# Editing a nanobody against small nuclear ribonucleoprotein E

The target is small nuclear ribonucleoprotein E from Spiralia: MAFRGNQKVQKVMVQPINLIFRYLQNKSKVQIWVYEQVNLRIEGKIIGFDEYMNLVLDDACEVHLKKNTRTNLGRILLKGDNISLIQQVIEKENK

The starting nanobody, numbered sequentially along its chain, is: QVQLQESGGGLVQPGGSLRLSCAASGTISSYFNMGWYRQAPGKERELVASITSRGRAFYAESVEGRFTISRDNVKNTLYLQMNSLKPEDTAMYYCRDGLSDSWGQGTQVTVSS

In silico complex, binder last:
Amino acid sequence: MAFRGNQKVQKVMVQPINLIFRYLQNKSKVQIWVYEQVNLRIEGKIIGFDEYMNLVLDDACEVHLKKNTRTNLGRILLKGDNISLIQQVIEKENK
Amino acid sequence: QVQLQESGGGLVQPGGSLRLSCAASGTISSYFNMGWYRQAPGKERELVASITSRGRAFYAESVEGRFTISRDNVKNTLYLQMNSLKPEDTAMYYCRDGLSDSWGQGTQVTVSS
């Protein structure tokens, strides 16, 4: 178990990058909240990452929340410094 | 795109070891993780190990403690040391750069008595 600054993980020692690895392993679709862009989300599948949580997303799209529109972006690099939150998207019906 | 060539597979008994190699013929991304995947007959291809450019390794639960991924950035080569092999490890093994859109032919690993 490792400490980071004054933060103590309450559960299993889950480093944030291990979550990114699991998303890559499971081919999960994620929704990403971009810093200072409250009405824009990026969705896509993580296909690459580094130690700084820079991400390569495949089949990415912009989701414009107020306009309720989507814009296809293809494959993009998303710099880790621009990520406020990463959330798994579960696309299942009647689970 | 980077062309990747896997090698080192073979037939081995349970409990045995193999070392897989992946040679790259182009520029490997120094910023993105590389990985080893495997695909057994009738199953989807699954990620078994990944390694970052600075050498931090990640493993699927099914292989943790038995497999070791490593990379040699000078030789543009990725390795997978597989120890304590089990019949369930039988699969075609592929390496991948995180930017690659294609898969090589792979190298077959067969674990059988």

All structures and binding outcomes here are computed predictions, not measurements.

## CDR3 and CDR1

The binder's Asp101, in CDR3, forms a salt bridge with the target's Arg75. What does Asp101 to Asn do? The edit is computed to be unfavorable, and the starting design remains the incumbent, the best so far. No reliable binding pose emerges, perhaps because this design depends on the charge pair.

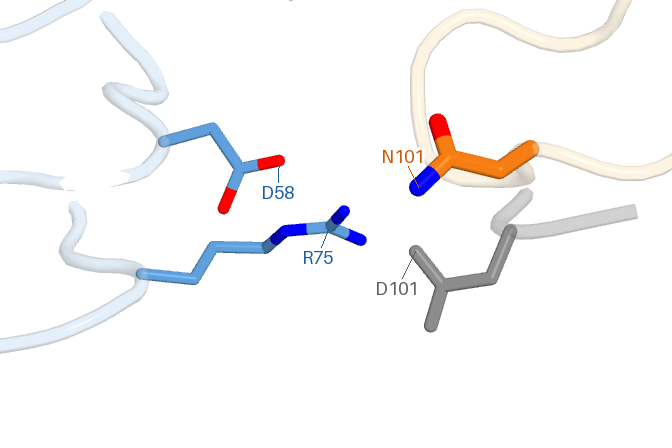
Asp101 to Asn near the target's Asp58 and Arg75, with the old side chain gray, the new one orange and target residues blue. Throughout, dashed lines are the polar contacts of just the one model drawn; some don't hold up in repeat predictions, and the text doesn't count them.

In CDR1, Ser30 has no lasting contact with the target. How does Ser30 to Arg fare? It is computed to be unfavorable and is dropped. The complex cannot be modelled with confidence, which the contacts do not explain.

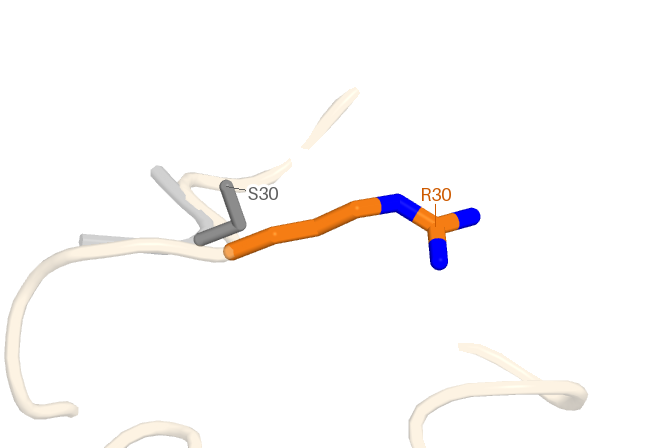
Ser30 to Arg, with no target residue close enough to draw.

Its neighbor Tyr31 only grazes the target's Phe49 and Asp50. What comes of Tyr31 to Gln? Computed to be favorable, this design becomes the incumbent. Gln31 rests against Asp50 and hydrogen-bonds to it, so a flexible amide probably suits this acidic spot better than a ring.

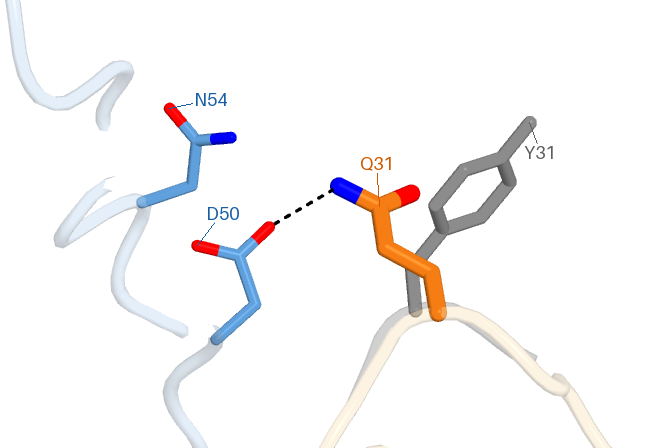
Tyr31 to Gln beside the target's Asp50 and Asn54.

The binder's Phe32 lies against the target's Phe49, Asp50, Val56 and Leu77. What about Phe32 to Ile? The edit is computed to be neutral, so Phe stays. Ile32 contacts the target's Gly48 and Val56, and the binder's Gln31 loses its hydrogen bond. A smaller hydrophobic group apparently suffices.

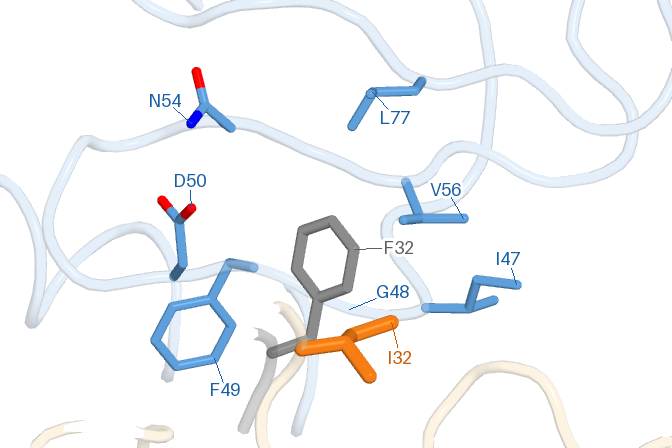
Phe32 to Ile among target residues including Gly48, Phe49, Val56 and Leu77.

## Around the target's Phe49 and Glu51

Thr52, in CDR2, presses against the target's Glu51 and hydrogen-bonds to it. What follows from Thr52 to Asn? This round is computed to be strongly unfavorable, and Thr is retained. The variant has no dependable pose. Although Asn can also donate hydrogen bonds, its longer reach may misplace the donor.

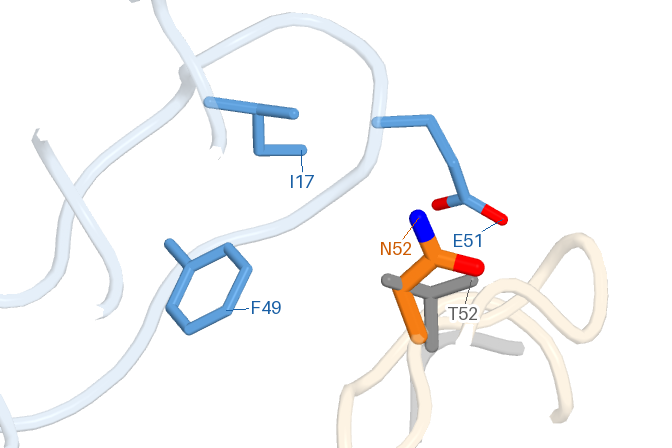
Thr52 to Asn, laid onto the earlier design's pose, near the target's Ile17, Phe49 and Glu51.

The binder's Asn33 sits against the target's Phe49, making one backbone-to-backbone hydrogen bond and another to that residue's backbone. How does Asn33 to Thr compare? It is computed to be favorable and joins the incumbent. Thr33 keeps the packing and the first bond only. Elsewhere, a salt bridge from the binder's Glu44 to the target's Lys27 disappears, as does a like-charge approach of the binder's Arg96 to the target's Arg75. Threonine's branched side chain favors an extended backbone, which may steady the pairing with Phe49.

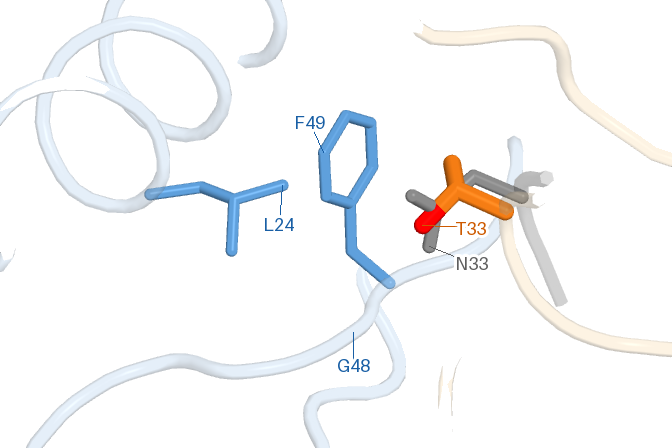
Asn33 to Thr beside the target's Leu24, Gly48 and Phe49.

## The CDR3 loop and the flank of CDR1

The binder's Leu99 contacts the target's Val56 and hydrogen-bonds through its backbone to Arg75, the target residue that also pairs with Asp101. What happens when Leu99 to Phe accompanies Asp101 to Asn? The pair is computed to be favorable, and both edits carry forward.

Phe99 only brushes the target, while Asn101 leans on the target's Ile47 and hydrogen-bonds to its Asp58. The binder's Arg96 now meets Ile47, its Ser100 makes a backbone hydrogen bond to Arg75, and its Thr33 gains a second bond to Phe49. The binder's Tyr59 loses a bond to the target's Arg22. CDR3 seems to settle differently, with a neutral amide approaching Asp58 where an acid would be repelled. Neither edit can claim the credit, since Asn101 was tried alone only in the starting design.

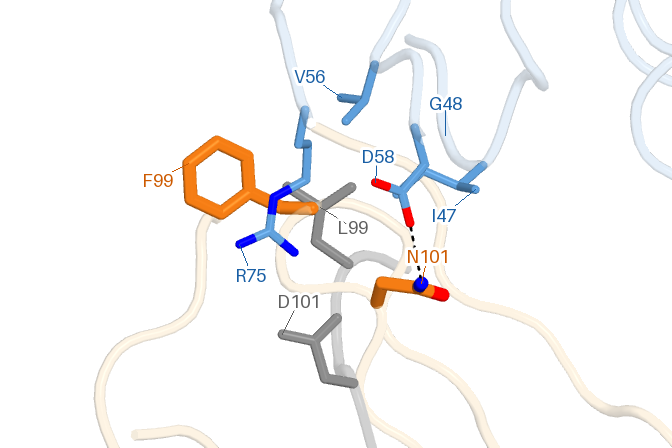
Leu99 to Phe and Asp101 to Asn near the target's Ile47, Val56, Asp58 and Arg75.

The binder's Gln31 still touches and hydrogen-bonds to the target's Asp50. Where does Gln31 to Ser lead? The result is computed to be unfavorable, so Gln remains. Ser31 scarcely reaches Asp50, and the binder's Arg96 slips off the target's Ile47. Serine is probably too short to keep the bond.

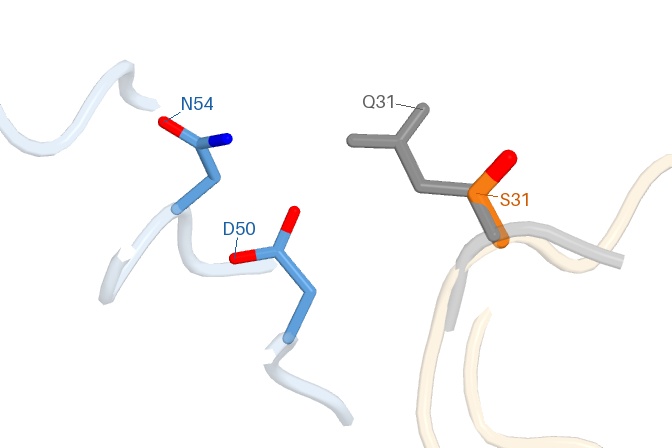
Gln31 to Ser beside the target's Asp50 and Asn54.

Ile28, in CDR1, makes no persistent target contact. What is the effect of Ile28 to Val? It is computed to be neutral and is not adopted. Val28 also stays clear of the target, so the missing methylene probably matters little.

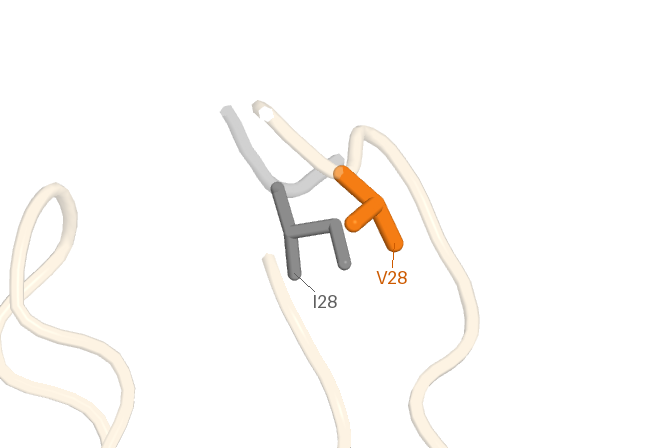
Ile28 to Val, with no target residue within drawing range.

## CDR3 against the target's Ile47

The binder's Arg96 lies along the target's Ile47. What does Arg96 to Ser bring? The edit is computed to be strongly unfavorable and is discarded. Ser96 makes no stable contact. Although the binder's Phe99 settles onto the target's Val56, the Asn101 bond to the target's Asp58 is lost, along with Phe32's contact with the target's Asn54. Arginine's long carbon stem may both cover Ile47 and brace the loop.

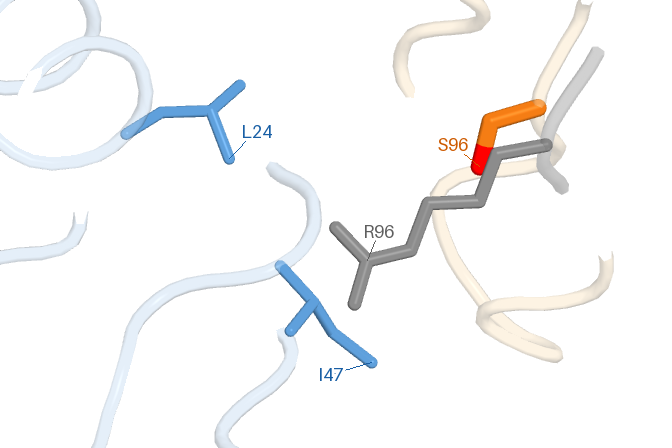
Arg96 to Ser near the target's Leu24 and Ile47.

Gly98 of the binder lightly touches the target's Ile47, Gly48 and Val56. How does Gly98 to Tyr turn out? It is computed to be highly unfavorable, and Gly stays. No convincing pose is found, suggesting there is no room for a ring.

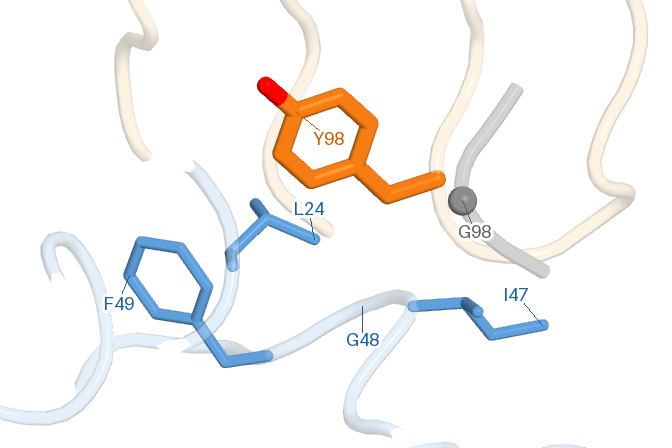
Gly98 to Tyr near the target's Leu24, Ile47, Gly48 and Phe49.

At that same lightly touching position, what about Gly98 to Glu? This too is computed to be highly unfavorable, leaving the incumbent in place. Again the pose is uncertain. With both aromatic and acidic replacements faring poorly, the site probably needs glycine's small size or backbone freedom.

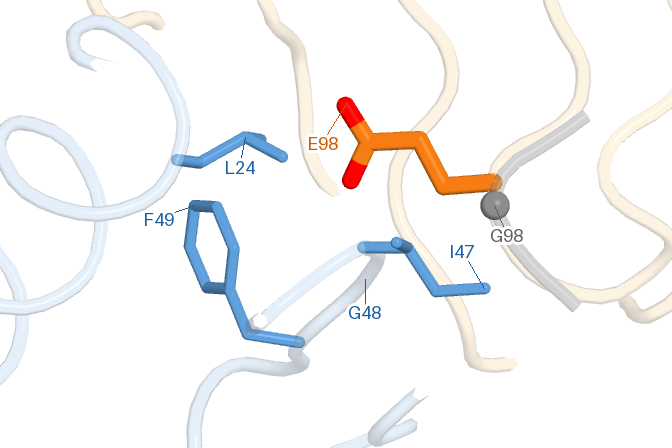
Gly98 to Glu near the target's Leu24, Ile47, Gly48 and Phe49.

## CDR1 and CDR2 side chains

The binder's Ser30 is free of the target, while Gln31 bonds to the target's Asp50. What do Ser30 to Arg and Gln31 to Ser do together? The combination is computed to be unfavorable, and neither is kept. Arg30 finds no partner and Ser31 hardly touches Asp50. Ser31 alone fared similarly, making it the likelier cause.

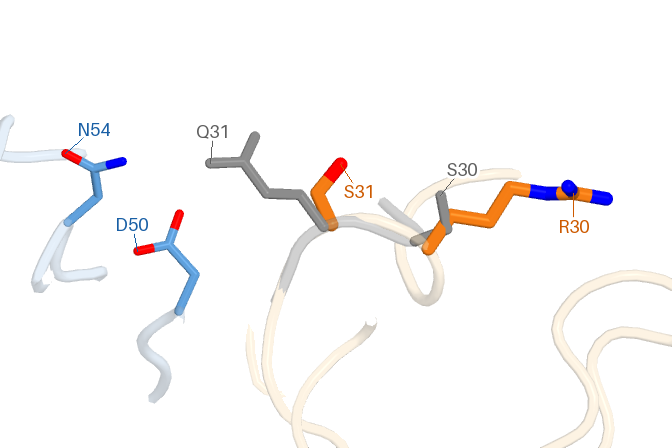
Ser30 to Arg and Gln31 to Ser near the target's Asp50 and Asn54.

What does Ser30 to Arg do by itself, at this non-contacting position in the incumbent? Here it is computed to be neutral, and Ser remains. Arg30 still engages nothing, which supports blaming Ser31 in the previous round. The same edit hurt the starting design, so its effect appears to depend on context.

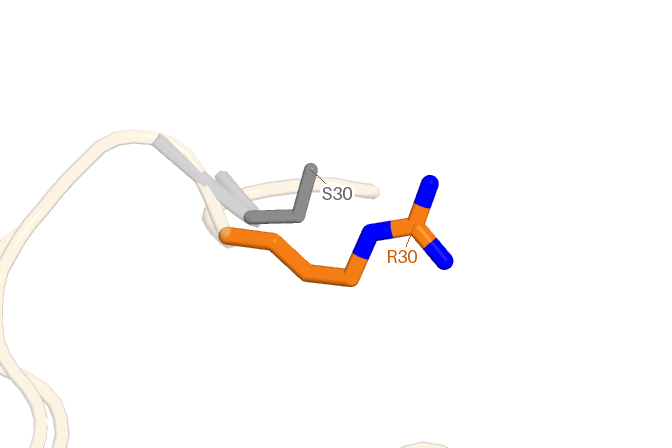
Ser30 to Arg, with no target residue near enough to show.

Tyr59, in CDR2, skims the target's Phe21. Does Tyr59 to Phe make a difference? Computed to be neutral, the edit is set aside. Phe59 skims the target's Phe21 and Arg22, so the hydroxyl seems dispensable.

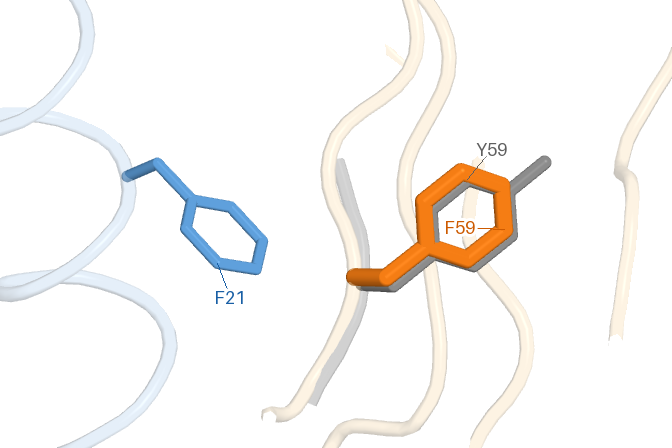
Tyr59 to Phe near the target's Phe21.

The binder's Thr33 now packs against the target's Phe49 and makes both hydrogen bonds to its backbone. What comes of Thr33 to Asn? The reversal is computed to be strongly unfavorable, so Thr is kept. Asn33 makes the same contacts, but CDR3 changes: Arg96 trades its packing on the target's Ile47 for a bond to that residue's backbone, and Asn101 lets go of the target's Asp58. Threonine's advantage may lie in shaping the binder's loops.

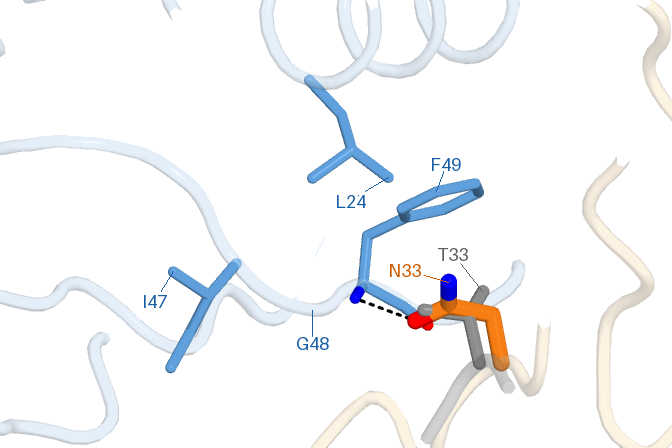
Thr33 to Asn beside the target's Leu24, Ile47, Gly48 and Phe49.

Ser53, in CDR2, makes glancing contact with the target's Glu51. How does Ser53 to Gly fare? The edit is computed to be favorable and gives a new incumbent. Gly53 has no steady contact, but the binder's Thr52 now also rests on the target's Asp50, while its Arg54 loses a hydrogen bond to the target's Tyr52. Added flexibility may let the turn seat Thr52 more closely.

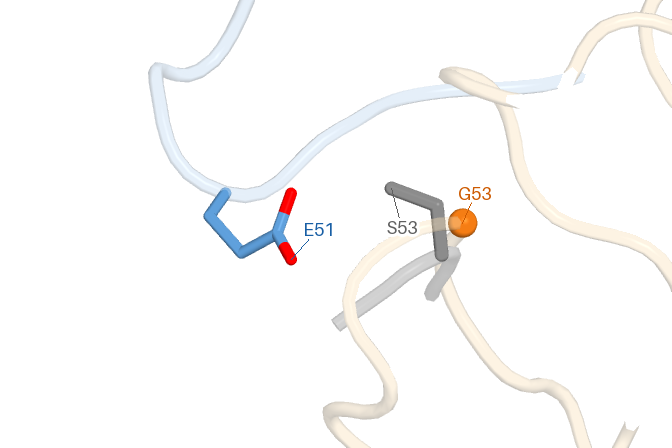
Ser53 to Gly near the target's Glu51.

## The whole interface

The best design carries Tyr31 to Gln, Asn33 to Thr, Ser53 to Gly, Leu99 to Phe and Asp101 to Asn. It is computed to be far more favorable than the start, with a confidently modelled interface.

Its sequence is: QVQLQESGGGLVQPGGSLRLSCAASGTISSQFTMGWYRQAPGKERELVASITGRGRAFYAESVEGRFTISRDNVKNTLYLQMNSLKPEDTAMYYCRDGFSNSWGQGTQVTVSS

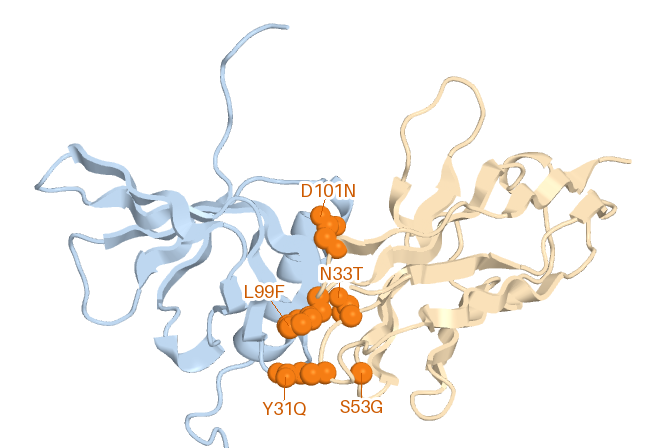
The final complex, with the target pale blue, the binder pale orange and side chains that differ from the start as orange spheres.

The predictions favor a binder that pairs its backbone with the target's Phe49, using Thr rather than Asn at 33, beside a hydrophobic residue at 32. The target's acidic Asp50 and Glu51 suit well-placed neutral hydrogen-bond donors, Gln31 and Thr52, with Gly53 in the turn. Against the target's Ile47 and Asp58, they favor a long Arg96 and, alongside Phe99, an amide at 101. The binder's Leu47, Ser50 and Phe58 cover the target's helix around Phe21, though no round tests them.

The predictions argue against shortening binder residues 31 or 96 to Ser, placing Asn at 52, or putting bulky or acidic side chains at 98. The edits tried at 28, 30 and 59 offer no predicted gain.